# Antibody Fv mutations against a ChrR-like cupin domain-containing protein from Actinomycetota

Target sequence: MTTVTAPTDTLDTTQFDWIPLGNGVAFKPLAFGPGDVRQLLLRVEPGTVVSRHRHTGDVHAFNIDSWMAVGDEPCVIHIRVSGELQNLADDGTVVGSTDTASMHRRYLAWCESTGTSPHPLLKDHPQQR

Starting heavy (HC) and light (LC) chains, each numbered sequentially: VH: QVQLVQSGAEVKKPGASVKVSCKASGYGSTRLIIQWVRQAPGQGLEWMGEIFMRANYTEYTENFKDRVTMTRDTSTSTVYMELSSLRSEDTAVYYCARLVLSSDGSFYMLVWGQGTLVTVSS VL: DIQMTQSPSSLSASVGDRVTITCGASENISNYLNWYQQKPGKAPKLLIYGASNLADGVPSRFSGSGSGTDFTLTISSLQPEDFATYYCQNSYGLPFTFGQGTKVEIK

Structure prediction before any mutation:
Amino acid sequence: MTTVTAPTDTLDTTQFDWIPLGNGVAFKPLAFGPGDVRQLLLRVEPGTVVSRHRHTGDVHAFNIDSWMAVGDEPCVIHIRVSGELQNLADDGTVVGSTDTASMHRRYLAWCESTGTSPHPLLKDHPQQR
Amino acid sequence: QVQLVQSGAEVKKPGASVKVSCKASGYGSTRLIIQWVRQAPGQGLEWMGEIFMRANYTEYTENFKDRVTMTRDTSTSTVYMELSSLRSEDTAVYYCARLVLSSDGSFYMLVWGQGTLVTVSS
Amino acid sequence: DIQMTQSPSSLSASVGDRVTITCGASENISNYLNWYQQKPGKAPKLLIYGASNLADGVPSRFSGSGSGTDFTLTISSLQPEDFATYYCQNSYGLPFTFGQGTKVEIK
């Protein structure tokens, strides 16, 4: 009889909570990396108004779970992003930003608040030292 | 809900250190993100930093990073803030507070300790 | 660091007055803005979180509004127990900076 074990470097995101970002958006982290790089699953609730924003780095996004047949289901997006996400005012001025460190802290805060241990692959941010 | 009780008032000489404790009790006392905030006499509130009870994570403001150390004892649900190289302008009430993350993604300081007066005088 | 600027630094008002306190952030903090009330010798008490959400047990005469960089705390009909100092606080990012405070005094 053979037992199969999952690779230790694999994330099972079905065991993660969706972490709130506000305004109908939540995330699950996949990676926090050096150079201000992060990979996330984003969940966007139906009817969410996404604020005007700009990315200072690269963005790679792929829709994973968006059902066209009903139109009232959340959209799930895999995103790999570097640099800041800058929120913009109507006149195009930068009015706020988030980065990998701020998202990592939000993950750690969620884990602490819910009594969940951070996943070993996600607990340390290379630039936290 | 969690209750936070701080150690008593302290009188110190310039150059000394002080270690203030903040003990949590009640439901959820093992799931804490503790903020430290000080208030000099007649002045406003100044955020100093934070410590997580379970995760190995602390953050300090630039103004305090070289003089502050925050530690925790998970077995007693107690956090400590130690401020070294004290000077007269460190005279203040030092508060601990529990940070909460709401379902809409907001952080706020819900439960506060009673405050610890630290007086630094020659 | 995000700077929080309150206005006015103090005000005098009578019971029953409508009181408005403003808070400006040096950069956009979305709706991640809290308001606290502090009476002499006491720890601060949360009033409003997320710019407009009333904390449990806070009277409905308190309300918050604003988003981005400009925020307002309103007391619709000032009561004797409302004479205190009020602080806004950034909760968008570290450090969680406070405004300098607004003292509300009896006229």

All structures and changes in binding were computed, and none was checked by experiment.

## LC Tyr92Phe

LC Tyr92Phe left predicted binding essentially unchanged, so the starting design remained the baseline. This CDR-L3 tyrosine had hydrogen-bonded to the backbone of target Ser97, whereas phenylalanine, lacking the hydroxyl, only grazed target Asn87 and Ser97. That bond apparently contributed little.

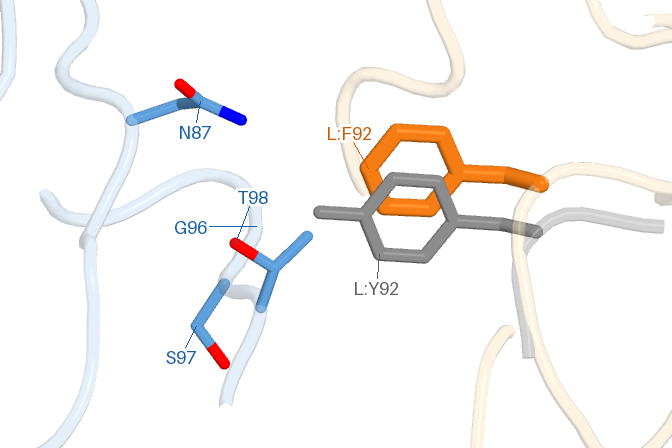
LC Tyr92Phe, with the old side chain in gray, the new one in orange, and target Asn87, Gly96, Ser97 and Thr98 in blue. Throughout, dashed lines are the polar contacts of just the one model drawn; the text follows the consensus of the predictions, so the two can differ.

## HC Phe52Leu

HC Phe52Leu came out behind in the prediction and was dropped. In CDR-H2, phenylalanine had covered Leu108, Ala109 and Glu112 on a target helix. The smaller leucine no longer reached Ala109, a loss that minor gains elsewhere seemingly failed to offset.

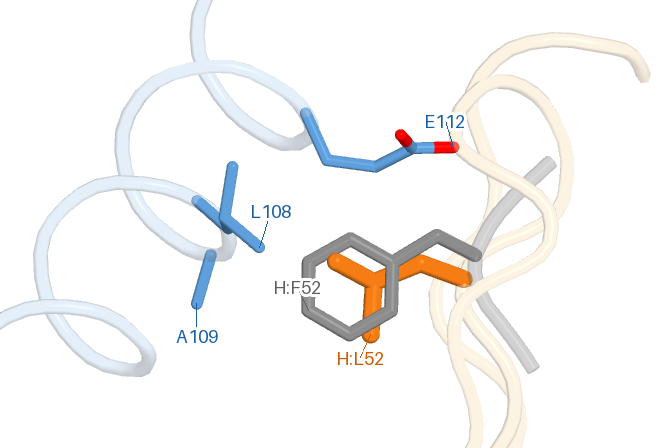
HC Phe52Leu beside target Leu108, Ala109 and Glu112.

## HC Phe52Tyr + Met53Tyr

HC Phe52Tyr + Met53Tyr was predicted to diminish binding and was set aside. Both CDR-H2 positions kept their contacts, but the salt bridge from HC Glu50 to target Arg105 disappeared, as did HC Tyr57's contact with that arginine and LC Tyr32's hydrogen bond to target Leu21. These losses may have outweighed new contacts elsewhere, though neither mutation could be blamed individually.

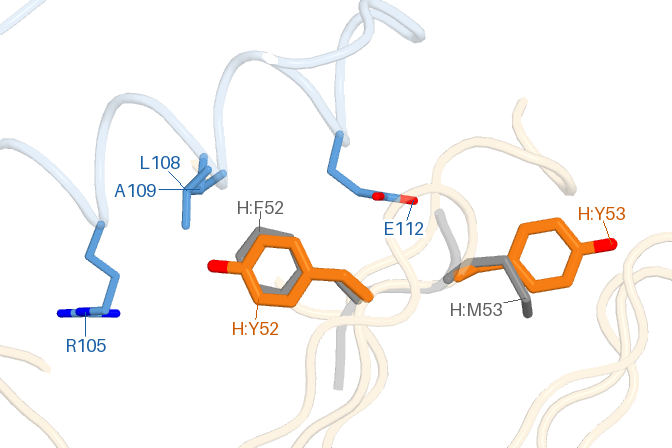
HC Phe52Tyr + Met53Tyr with target Arg105, Leu108, Ala109 and Glu112.

## LC Ile29Tyr

LC Ile29Tyr came out ahead in the prediction and became the baseline. Isoleucine in CDR-L1 had only brushed target Val95, while tyrosine rested against Asn87 in a target strand. Its longer reach and flat ring probably put an underused position to work.

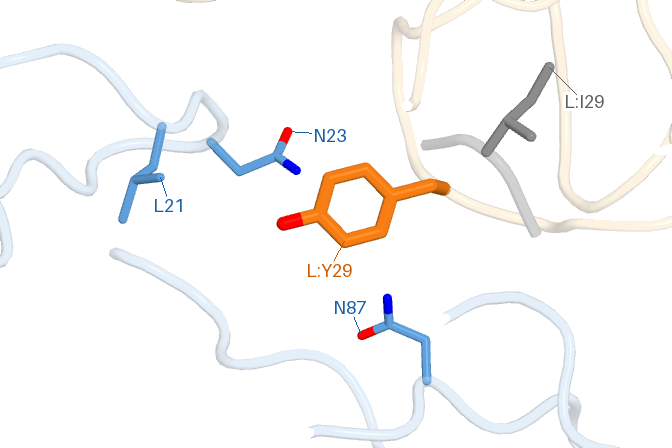
LC Ile29Tyr near target Leu21, Asn23 and Asn87, with the old binder superimposed on the new pose.

## HC Ile33Phe + Gly105Leu

HC Ile33Phe + Gly105Leu fell far behind in the prediction and was discarded. Previously, HC Ile33 in CDR-H1 had contacted target Ala109 and Glu112, and HC Gly105 in CDR-H3 had made a backbone hydrogen bond to target Arg106. The candidate could not be placed reliably on the target, so crowding by the larger side chains remained only a guess.

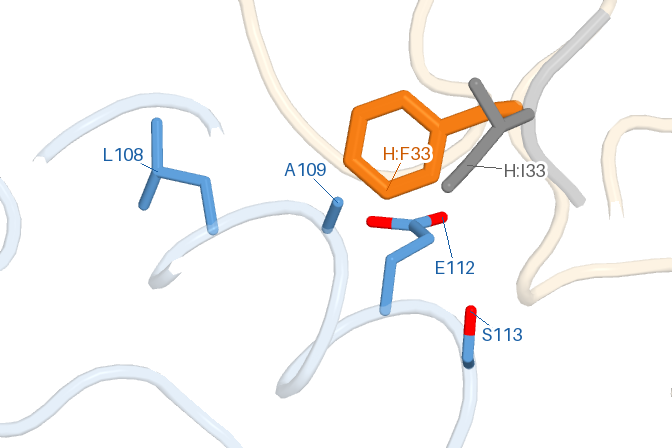
HC Ile33Phe, overlaid on the earlier design's pose, with target Leu108, Ala109, Glu112 and Ser113.

## LC Gly93Arg

LC Gly93Arg was predicted to diminish binding and was not kept. Glycine in CDR-L3 had made no consistent contact. Arginine hydrogen-bonded to target Ser97, and LC Ser30 gained a bond to target Asn23, but LC Tyr29 lost its hold on target Asn87. Exposed hydrogen bonds compete with water and may have been a poor exchange for that packing.

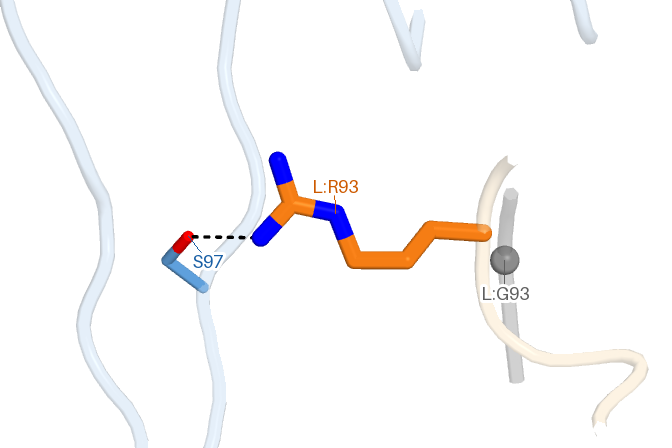
LC Gly93Arg next to target Ser97.

## HC Ala55Leu

HC Ala55Leu was predicted to boost binding and joined the baseline. Leucine retained this CDR-H2 position's backbone hydrogen bond to target Glu112 and added packing against target Leu108, Glu112 and Pro118, plausibly burying nonpolar surface beyond alanine's reach. Nearby, HC Leu32 replaced HC Met53 as a backbone partner of target Glu112.

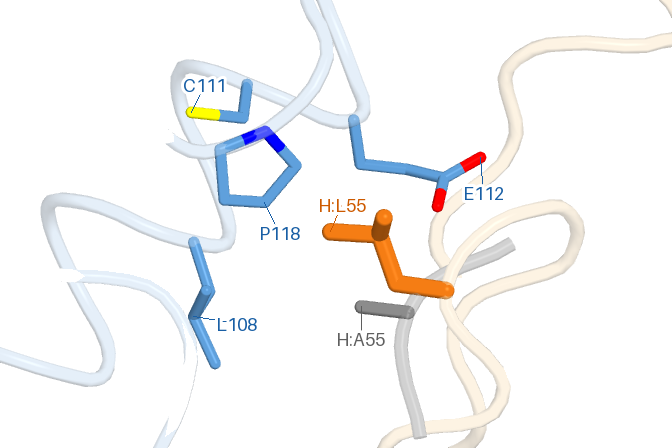
HC Ala55Leu among target Leu108, Cys111, Glu112 and Pro118.

## HC Leu55Tyr + Ser102Ala

HC Leu55Tyr + Ser102Ala came out behind in the prediction, leaving the baseline intact. Tyrosine met the same target residues as leucine, and position 102 in CDR-H3 stayed marginal near target Pro20. However, HC Leu32 and Arg54 lost their backbone hydrogen bonds to target Glu112. The bulkier ring may have disturbed this network, but its effect was not isolated.

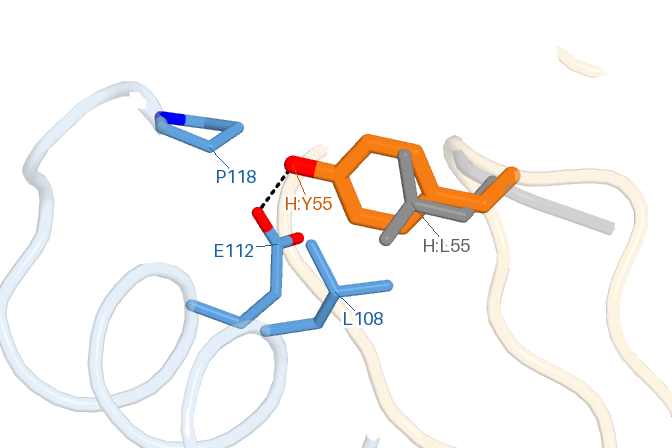
HC Leu55Tyr with target Leu108, Glu112 and Pro118, the old binder superimposed on the new pose.

## HC Leu55Tyr + Asp104Leu

HC Leu55Tyr + Asp104Leu was predicted to diminish binding sharply and was rejected. Tyrosine still lay against target Leu108 and Pro118 but lost both packing and hydrogen bonding with Glu112. In CDR-H3, leucine, like aspartate before it, merely skimmed target Pro20 and Gly22. Both Tyr55 candidates had weakened the contacts around target Glu112, suggesting a poor fit, although removing the aspartate could also have mattered.

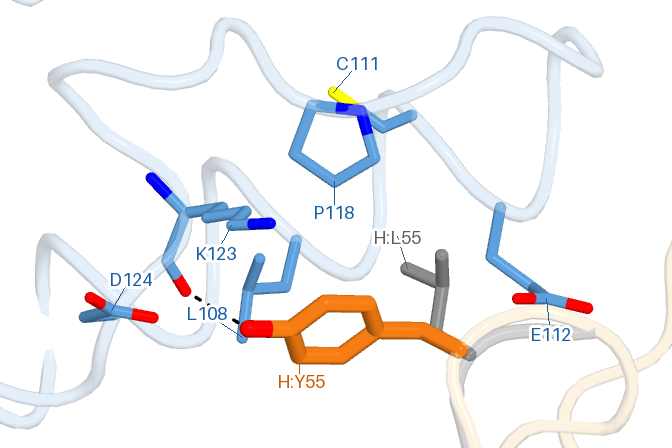
HC Leu55Tyr near target Leu108, Cys111, Glu112 and Pro118.

## LC Leu94Met

LC Leu94Met came out level with the baseline in the prediction and was not adopted. Either CDR-L3 side chain leaned on target Arg105, suggesting that both suited its aliphatic stem. LC Tyr29 gained a backbone hydrogen bond to target Val95, while LC Glu27 lost contact there.

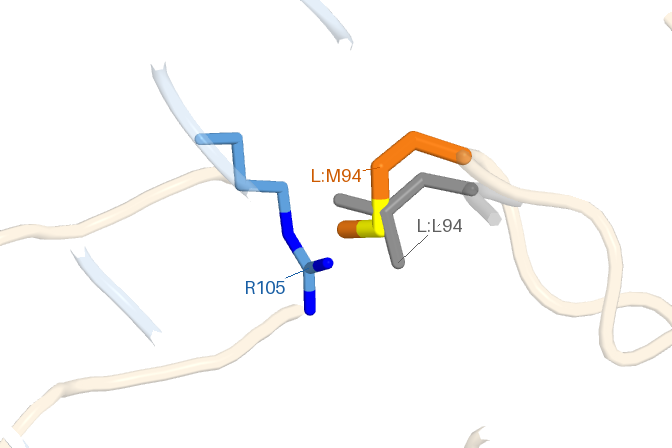
LC Leu94Met alongside target Arg105.

## HC Leu99Met

HC Leu99Met made no appreciable difference to predicted binding, and leucine stayed. Both residues had only glancing contact with target Arg105 from CDR-H3. HC Met53 regained its backbone hydrogen bond to target Glu112 without evident benefit.

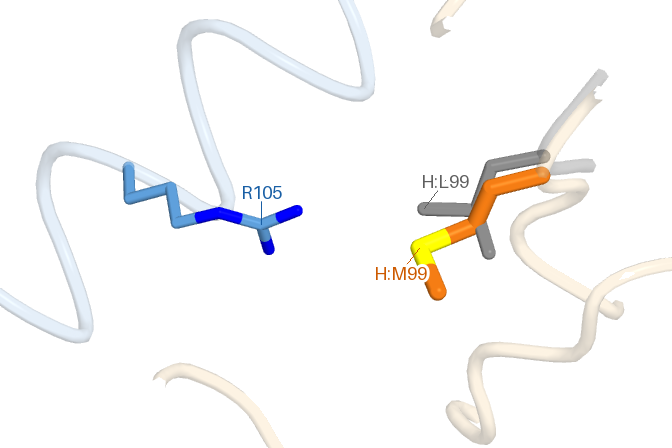
HC Leu99Met near target Arg105.

## HC Gly105Leu + LC Glu27Asn

HC Gly105Leu + LC Glu27Asn came out far behind in the prediction and was abandoned. Leucine pressed against target Leu21 and Arg106 but lost glycine's backbone hydrogen bond to Arg106. In CDR-L1, the shorter asparagine gave up glutamate's contact with target Val95. Both Gly105Leu candidates had fared badly, hinting that the loop needed glycine's compactness or flexibility, though the mutation was never tested alone.

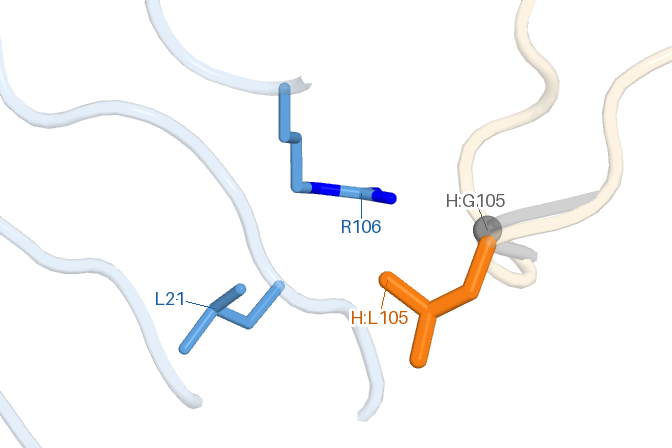
HC Gly105Leu with target Leu21 and Arg106, the old binder superimposed on the new pose.

## LC Asn28Arg

With LC Asn28Arg, predicted binding held steady, and the baseline was retained. This CDR-L1 position hydrogen-bonded to target Val95 from backbone to backbone before and after, which probably explained its indifference to the side chain.

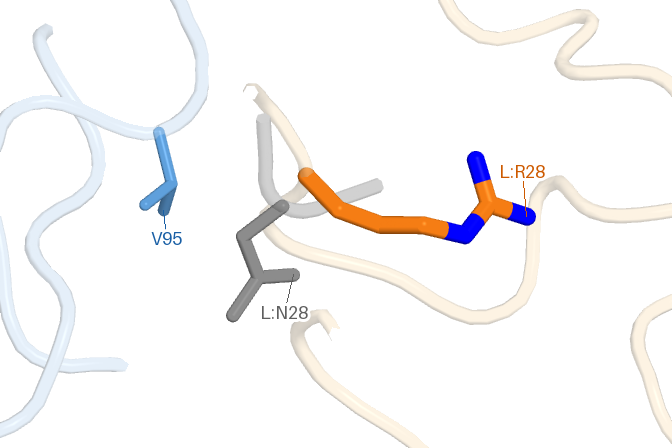
LC Asn28Arg beside target Val95.

## HC Phe52Leu + Arg54Lys

HC Phe52Leu + Arg54Lys was predicted to diminish binding and was not carried forward. Leucine again missed target Ala109. Lysine, also in CDR-H2, preserved the backbone hydrogen bond to target Glu112 but lost arginine's packing against Glu112 and Gly115. Since Phe52Leu had already been unfavorable alone, lysine's share was unclear.

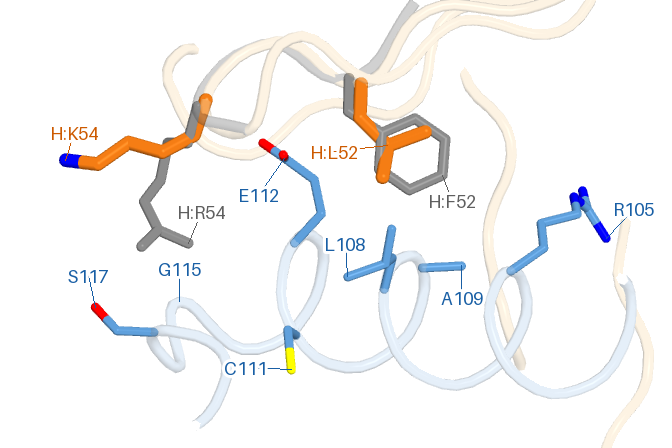
HC Phe52Leu + Arg54Lys near target Leu108, Ala109, Glu112 and Gly115.

## HC Leu101Tyr + LC Glu27Trp

HC Leu101Tyr + LC Glu27Trp came out ahead in the prediction and became the baseline. In CDR-H3, leucine had touched target Pro20 and Trp110. Tyrosine extended that packing to target Ile19, Arg106 and Ala109, and hydrogen-bonded to Arg106 and the Pro20 backbone. LC Trp27 kept the contact with target Val95, and HC Arg54 gained a bond to the backbone of target Thr116. A ring with a polar tip seemed well suited to bridging strand and helix, but the two mutations shared the credit.

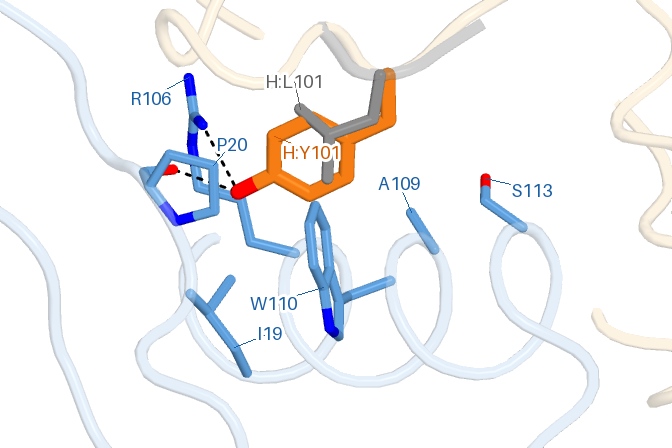
HC Leu101Tyr among target Ile19, Pro20, Arg106, Ala109, Trp110 and Ser113.

## The resulting design

The best design combined HC Ala55Leu + Leu101Tyr with LC Glu27Trp + Ile29Tyr. It came out far ahead of the start in the prediction, with a confidently modelled interface.

Final sequence: VH: QVQLVQSGAEVKKPGASVKVSCKASGYGSTRLIIQWVRQAPGQGLEWMGEIFMRLNYTEYTENFKDRVTMTRDTSTSTVYMELSSLRSEDTAVYYCARLVYSSDGSFYMLVWGQGTLVTVSS VL: DIQMTQSPSSLSASVGDRVTITCGASWNYSNYLNWYQQKPGKAPKLLIYGASNLADGVPSRFSGSGSGTDFTLTISSLQPEDFATYYCQNSYGLPFTFGQGTKVEIK

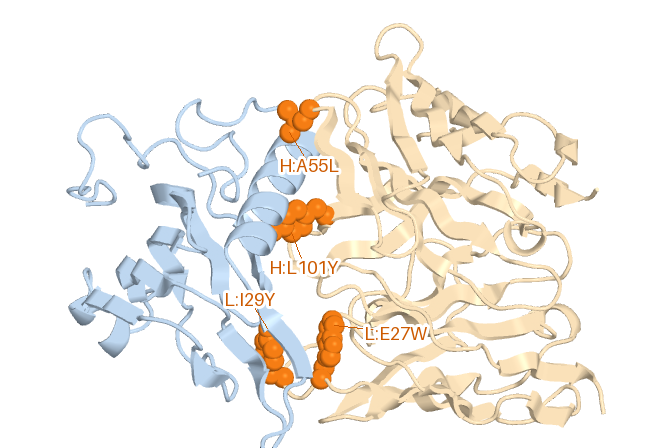
The final complex, with the target in pale blue, the binder in pale orange and the mutated side chains as orange spheres.

## What the target wanted

The predictions favored close coverage of the target helix from Arg105 to Glu112. HC Ile33, Phe52, Leu55 and Tyr57 supplied hydrophobic and aromatic packing, HC Glu50 paired with target Arg105, and HC backbone groups bonded to target Arg106 and Glu112. Phenylalanine was preferred to leucine at HC 52, and leucine to alanine at HC 55.

Tyrosine was favored at LC 29, facing target Asn87, and at HC 101, between target Pro20 and the helix, the latter only as tested with LC Trp27. LC 28, 92 and 94 and HC 99 tolerated the substitutions tried.

The predictions argued against arginine at LC 93 and, from paired mutations only, against tyrosine at HC 55 or leucine replacing HC Gly105. Added bulk was best avoided where it cost existing contacts with the helix.